# Changing a nanobody against a Nif11 domain protein

The target is a Nif11 domain-containing protein from Lentisphaerota, possibly just one domain of it. The site is mostly helical, with hydrophobic and charged side chains. Every structure and change in binding described here is a prediction, not a measurement.

Target: MSVESARAFCMRLMADEEFQASLGKAESVDAIKEIIKKDNYDFTQHDLLKIVSELTGKKMTAEELEHEVVGFYRDEVAAGNPKAVENVTGWFRSI

Starting nanobody: QVQLVESGGGLVQAGGSLRLSCAASGFTFSSAFLWWYRQAPGKEREWVAAINPAGDYTWYADSVKGRFTISRDNAKNTVYLQMNSLKPEDTAVYYCNVWKMRRLFSGTRYWGQGTQVTVSA

Here is the predicted structure of the unmutated complex.
């Protein structure tokens, strides 16, 4: 169930440009959490790691996943936001 | 060279059904995520459905859940969208799309030309 929530989140993130844009406009860790909670996504780092391993075919550590998530958010979702790294890192470590 | 060709669109009465097809070439179809999007006149393009490479996980936008079914036939390099209980608000150009992942959550999307679906009241 938490794994299924992580899967749904990852698919939505890849499919839905408006959802990505809403996450990129988030101005804080709490704003990111609110967007995710509003759509009833509920998952841990472990759940997310399992799904990302499935999607990529690669086994990752949590540290490697954090690096990839931060890079994606910084470069593609919230490009130009000086707080992007701080915000997404805080969110990732809270789940 | 990636090519995607949609077919199966047309005019249908509300409550009716259509089946869209998308023939694909120029990439390893069996390893790709396939998607359907739609765009109504004057509106932004929106995601409709997606299917994983193996075909055992499918995802739907809330507006179509329970009415539309995505499927794939890896032997024929074809993805399908079965649309049932059609409503006038489903009127749009429907596009299939492939996502070629470069890194986690990043990749290049390739689009077909689209097929028109018109649902009359």
């Amino acid at each position: 169930m938490s794994v299924e929530s992580a899967r749904a989140f990852c698919m939505r993130l890849m499919a839905d440009e408006e959802f990505q844009a809403s996450l990129g406009k988030a101005e804080s860790v709490d704003a990111i959490k609110e967007i995710i909670k509003k759509d009833n996504y509920d998952f841990t780092q472990h759940d997310l790691l399992k799904i990302v391993s499935e999607l990529t075919g690669k086994k990752m550590t949590a540290e490697e996943l954090e690096h990839e998530v931060v890079g994606f958010y910084r470069d593609e979702v919230a490009a130009g936001n000086p707080k992007a790294v701080e915000n997404v890192t805080g969110w990732f470590r809270s789940i | 060279q990636v090519q995607l060709v949609e077919s199966g669109g047309g005019l249908v009465q509300a409550g009716g059904s259509l089946r869209l097809s998308c023939a694909a070439s120029g990439f390893t179809f069996s390893s790709a995520f396939l998607w359907w999007y739609r765009q109504a006149p004057g509106k932004e393009r929106e995601w409709v459905a997606a299917i994983n490479p193996a075909g055992d996980y499918t995802w739907y936008a809330d507006s179509v859940k329970g009415r539309f079914t995505i499927s794939r036939d890896n032997a024929k390099n074809t993805v399908y969208l079965q649309m049932n209980s059609l409503k006038p608000e489903d009127t749009a150009v429907y596009y299939c799309n492939v996502w070629k992942m470069r890194r986690l959550f990043s990749g290049t999307r390739y689009w077909g030309q689209g097929t028109q679906v018109t649902v009359s009241a």

Numbering is sequential along each chain, with no antibody scheme. Each mutant is made from, and compared with, the best design so far, called the parent.

## Mutant 1

Q: The starting binder has no reliable pose, so its contacts are unknown. Do Y57R in CDR2 and S106D in CDR3 tend to improve or spoil predicted binding?

A: They tend to spoil it. The mutant cannot be placed either, so no contact explains the cost of adding these charges.

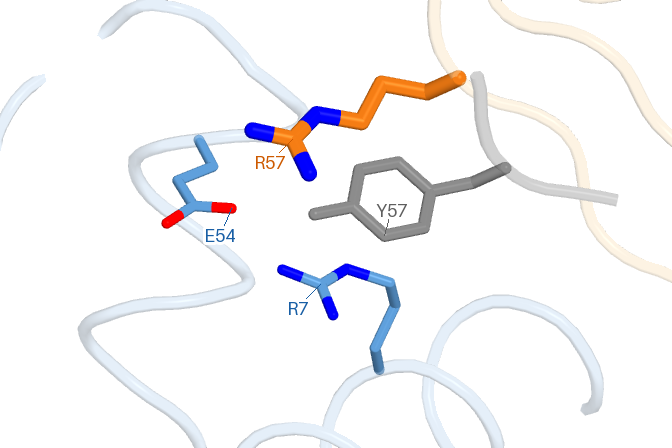
Y57R near target R7 and E54, with the old side chain gray, the new one orange and target residues blue. Only one of the repeated predictions is pictured each time, with dashes for its possible hydrogen bonds; the text follows the consensus of the predictions, so the two can differ.

## Mutant 2

Q: Binder R109, in CDR3, has no known partner in the unplaced parent. Is R109Y predicted to outperform the parent?

A: No, it underperforms. With an aromatic ring replacing the positive charge, the pose remains uncertain, and so does the reason.

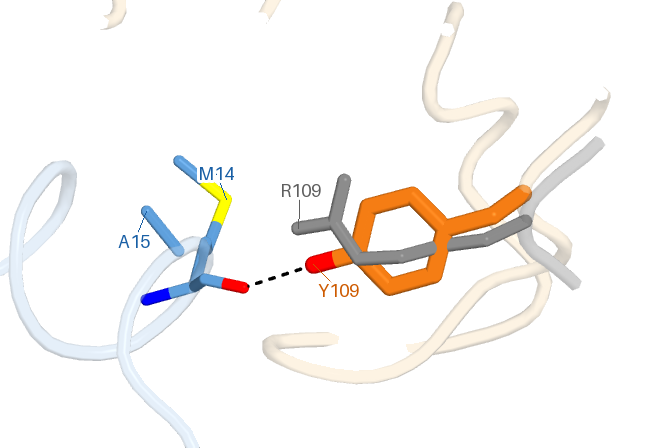
R109Y near target M14 and A15.

## Mutant 3

Q: P53M, A54G and W59F change CDR2 residues whose contacts are still unknown. True or false: predicted binding falls below the parent's.

A: False; it is better now, and a pose emerges. Binder M53 rests on target T56, G54 has no steady partner, and F59 lies against target R7, M11, E54 and L55. A looser loop or a smaller ring may help, but the changes cannot be credited separately here. This becomes the parent.

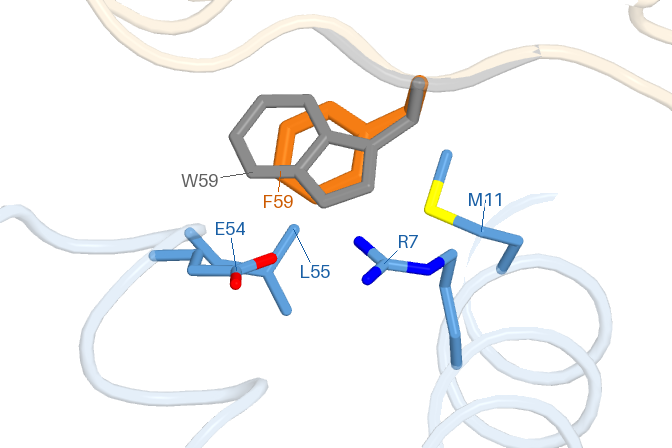
W59F in overlaid binders, with target R7, M11, E54 and L55.

## Mutant 4

Q: Binder F33, in CDR1, leans on target L55. Is the binder predicted to bind better with F33R?

A: No, far worse, and the pose is no longer dependable. Arginine probably makes a poor substitute because it brings charge to a hydrophobic contact.

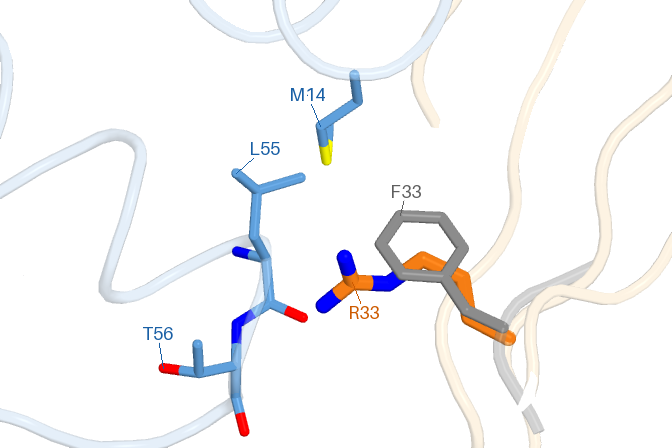
F33R in overlaid binders, with target M14, L55 and T56.

## Mutant 5

Q: In CDR3, L104 meets target V52 and E68, while F105 nestles among target C10, L13, M14 and F72. Is my colleague right that L104S with F105I weakens predicted binding?

A: Yes, greatly. The mutant has no clear placement. Both side chains shrink and one turns polar, which likely leaves hydrophobic surface uncovered, though either change could be responsible.

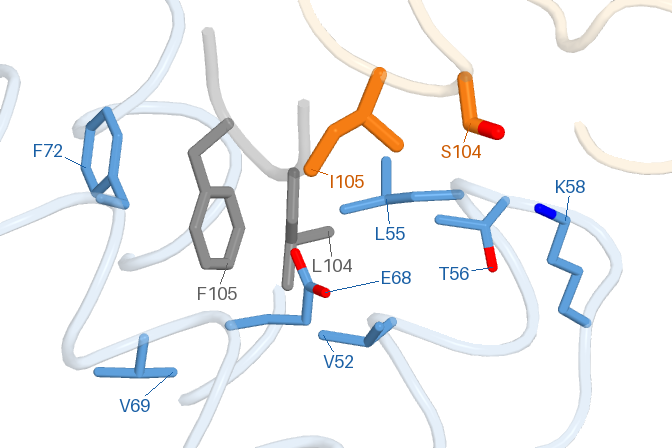
F105I and L104S in overlaid binders, with target V52, L55, E68 and F72.

## Mutant 6

Q: Binder Y57, in CDR2, lies against target E54. Does Y57G tend to improve or spoil predicted binding?

A: It tends to improve it, although glycine only grazes target E54. The ring is evidently dispensable, and removing it may let CDR2 settle more comfortably. Y57G joins the parent.

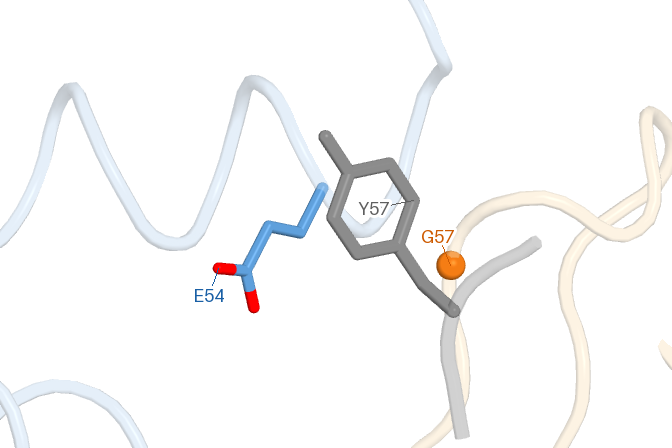
Y57G beside target E54.

## Mutant 7

Q: In CDR2, A50 brushes target M11 and G57 brushes target E54; in CDR3, R102 forms a salt bridge with target E76. Is the mutant with A50Y, G57M and R102Y predicted to outperform the parent?

A: No, it underperforms badly and cannot be placed reliably. Crowding at the formerly small positions and removal of the bridging charge are both plausible causes.

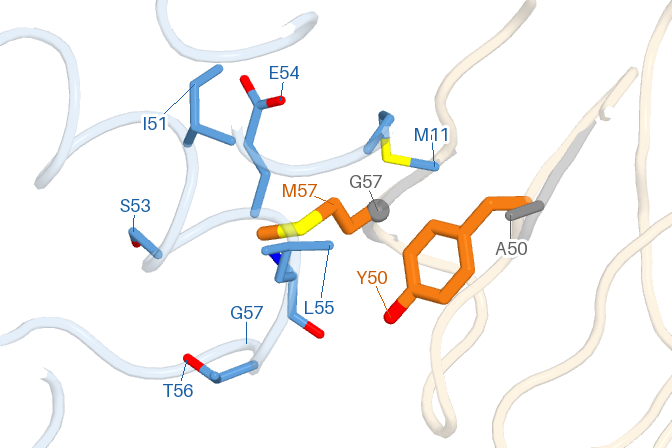
G57M and A50Y in overlaid binders, with target M11, E54 and L55.

## Mutant 8

Q: Binder F59 contacts target R7, M11, E54 and L55, and L104 contacts target V52 and E68. Binder R103 hydrogen-bonds to the target's G71 backbone and lies along F72 and D75, forming a salt bridge with D75 despite the like charge of nearby R74. True or false: F59W, R103Y and L104V together lower predicted binding.

A: True, by a wide margin, and the pose becomes uncertain. Tyrosine cannot keep the salt bridge and tryptophan needs more room, but this mutant does not separate the causes.

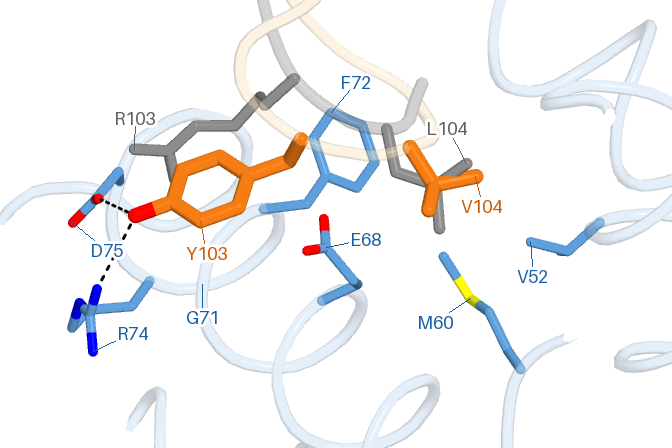
R103Y and L104V with target V52, E68, F72, R74 and D75.

## Mutant 9

Q: In CDR3, W99 rests on target M14 and L104 on target V52 and E68. Is the binder predicted to bind better with W99Q and L104V?

A: Yes, far better. Q99 only skims target M14, and V104 keeps only E68. Elsewhere, binder F33 gains target M14, W35 gains A15 and R103 gains E76. Binder F59 leaves target R7, S106 leaves E76, and R103 loses its hydrogen bond to G71. The smaller side chains may let their neighbors seat better, though neither change is tested alone. Both enter the parent.

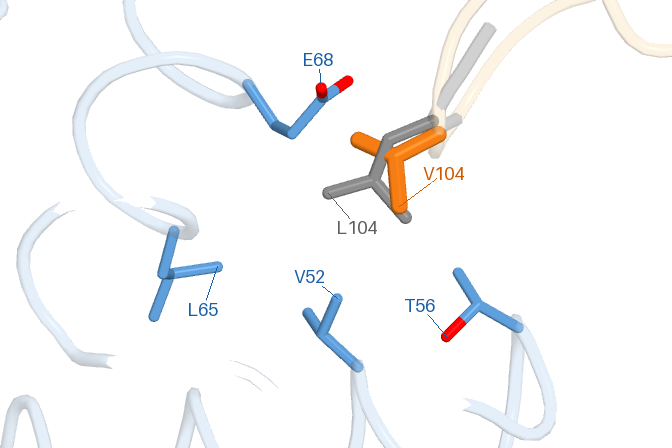
L104V with target V52, T56, L65 and E68.

## Mutant 10

Q: Binder F59 now touches target M11, E54 and L55, and V104 touches target E68. Is my colleague right that F59W with V104L weakens predicted binding?

A: Yes, markedly. W59 adds target R7 and L104 regains target V52, but binder F105 loses target L55. The added bulk may push F105 out of position, so extra contacts need not mean a better fit.

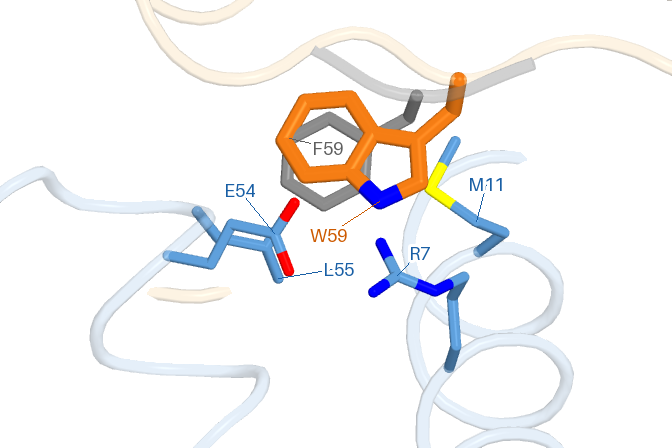
F59W with target R7, M11, E54 and L55.

## Mutant 11

Q: Binder D56, in CDR2, grazes target G57; R102 forms a salt bridge with target E76, and S106, in CDR3, touches target F72. Do D56T, R102H and S106K tend to improve or spoil predicted binding?

A: They spoil it severely. T56 and H102 find no steady partner, K106 takes over the bridge to target E76, and binder F59 regains target R7. The relocated bridge may be a poor replacement, though any of the changes could carry the cost.

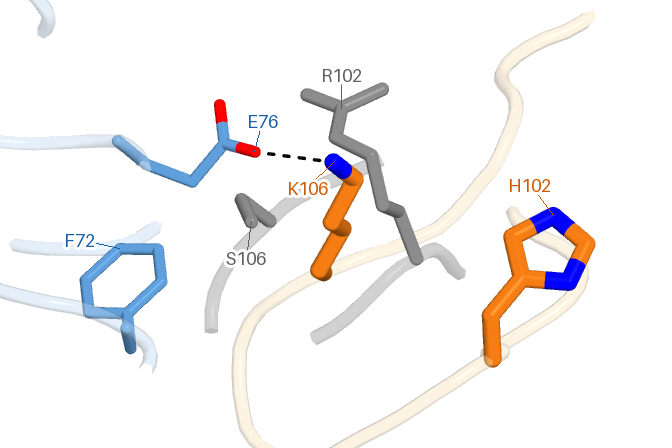
S106K and R102H with target F72 and E76.

## Mutant 12

Q: Binder F33 covers target M14 and L55, F59 meets target M11, E54 and L55, and F105 sits among target C10, L13, M14, V52, L55 and F72. Is the mutant with F33L, F59W and F105T predicted to outperform the parent?

A: No, it falls far short, with no trustworthy pose. Small, polar threonine seems ill suited to the hydrophobic pocket around F105, but the accompanying changes may also be to blame.

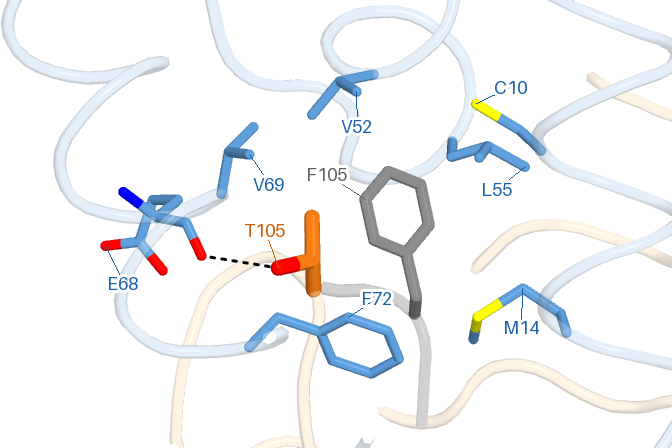
F105T with target C10, M14, V52, L55 and F72.

## Mutant 13

Q: Binder R109 hydrogen-bonds to the backbone of target M14. True or false: with R109F, predicted binding falls below the parent's.

A: True, far below, and the pose is in doubt. Phenylalanine's side chain cannot donate that bond. Since tyrosine also did worse here, the position probably needs arginine's reach and hydrogen-bonding geometry.

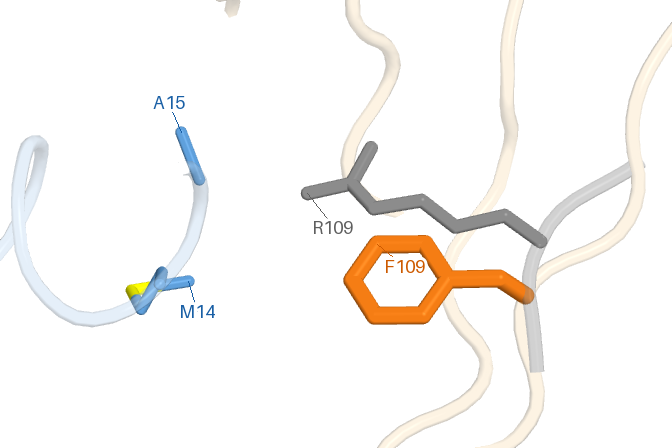
R109F near target M14 and A15.

## Mutant 14

Q: Binder D56 makes only glancing contact with target G57. Is the binder predicted to bind better with D56E?

A: No, about the same. Glutamate keeps the charge and the same light touch, so its extra length probably matters little at this edge. The parent keeps D56.

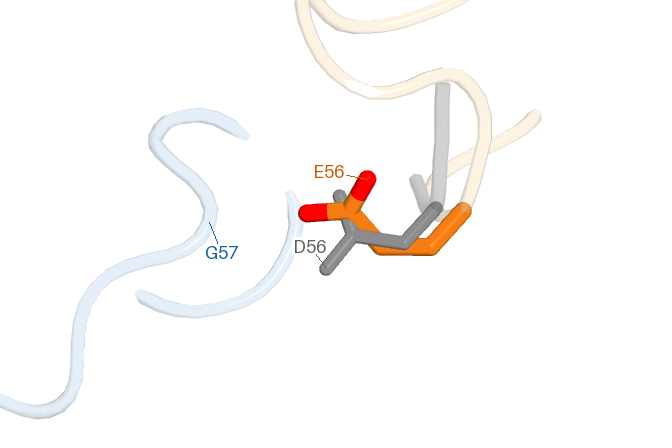
D56E beside target G57.

## Mutant 15

Q: Binder F33 contacts target M14 and L55, binder G57 brushes target E54, and F59 contacts target M11, E54 and L55. Is my colleague right that F33I, G57F and F59W weaken predicted binding?

A: Yes, sharply. I33 loses target M14 and scarcely reaches L55, F57 lies against target E54, and W59 trades E54 for R7. Binder Y37 gains a hydrogen bond to the target's A15 backbone and V104 reaches V52, but R103 no longer lies along target D75, and binder E44 nears the like-charged target E18. The binder appears to shift, with no single change clearly at fault.

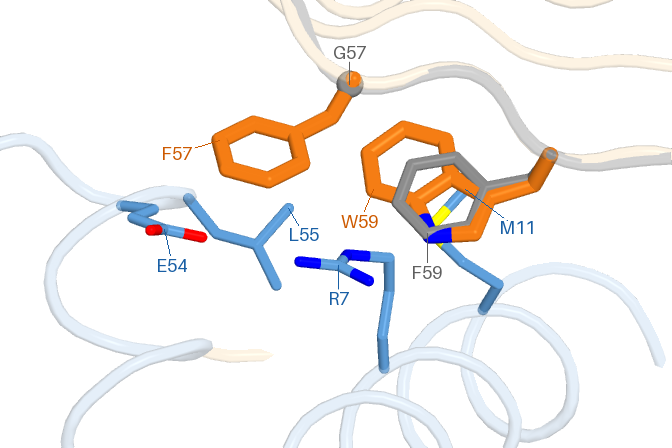
F59W and G57F in overlaid binders, with target R7, M11, E54 and L55.

## Mutant 16

Q: Binder S106 rests against target F72. Does S106P tend to improve or spoil predicted binding?

A: It spoils it greatly. Proline meets target M14 and Q20 instead. Binder Q99 gains a hydrogen bond to the target's M14 backbone, R102 reaches F72, and R103 forms a salt bridge with E68. However, R103 stops lying along target D75 and E76, and F105 loses C10. Proline's rigid backbone probably reshapes CDR3.

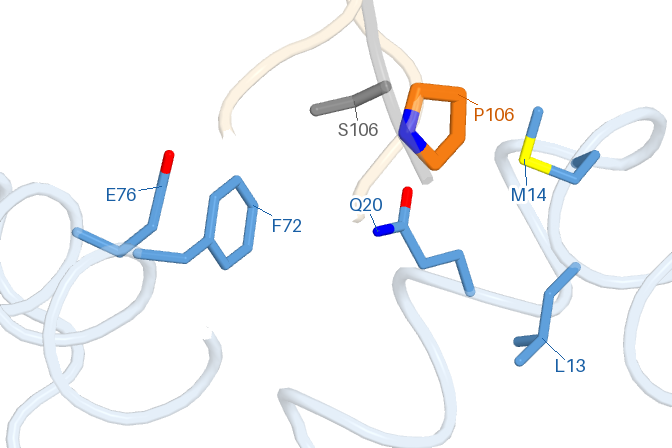
S106P with target M14, Q20, F72 and E76.

## Mutant 17

Q: Binder F59 sits against target M11, E54 and L55. Is F59W alone predicted to outperform the parent?

A: No, it underperforms by far. W59 adds target R7 and binder V104 reaches V52, but F105 again loses target L55. The larger ring probably disturbs the neighboring fit. This change could by itself explain the losses of mutants 8, 10, 12 and 15, so they say little about its companions.

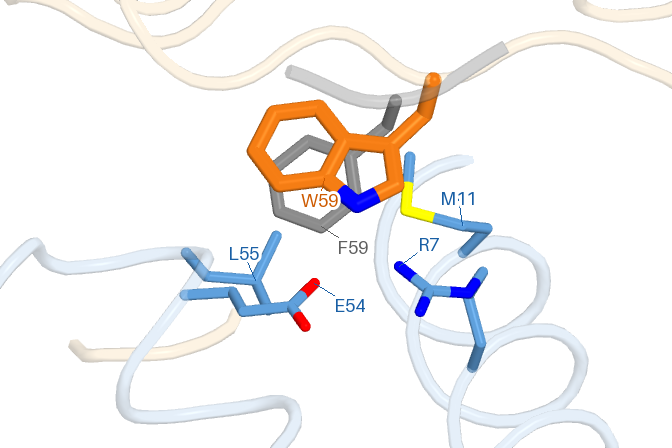
F59W with target R7, M11, E54 and L55.

## What this target wants

The best design is mutant 9, carrying P53M, A54G, Y57G, W59F, W99Q and L104V. It has a confidently modelled interface and is predicted to bind far better than the start.

Final nanobody: QVQLVESGGGLVQAGGSLRLSCAASGFTFSSAFLWWYRQAPGKEREWVAAINMGGDGTFYADSVKGRFTISRDNAKNTVYLQMNSLKPEDTAVYYCNVQKMRRVFSGTRYWGQGTQVTVSA

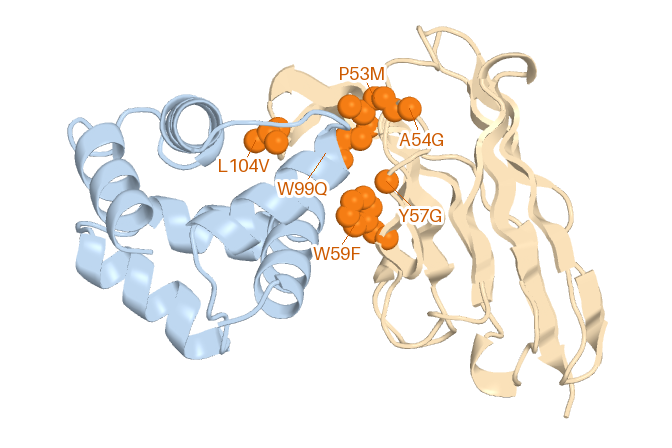
The final complex, with the target pale blue, the binder pale orange and side chains that differ from the start as orange spheres.

The predictions favor a closely fitted hydrophobic center. Binder F105 fills the pocket lined by target C10, L13, M14, V52, L55 and F72, while binder F33, W35, W47, F59 and M101 cover the patch around target M11, M14, A15 and L55. Phenylalanine is preferred to arginine at 33 and to tryptophan at 59; the case for it at 105 rests on contacts and combined changes.

Around that center, the models favor binder R109 for its bond to the target's M14 backbone. They also support R102 and R103 opposite target E76 and D75, though neither is changed alone. Binder N52 hydrogen-bonds to the target's E54 backbone, and M53 rests on target T56.

Less bulk is favored at binder 57, as glycine, and with Q99 and V104 as a pair, while 56 accepts either acidic residue. The predictions argue against a charged arginine at 33, tryptophan at 59, proline at 106 and aromatic rings at 109.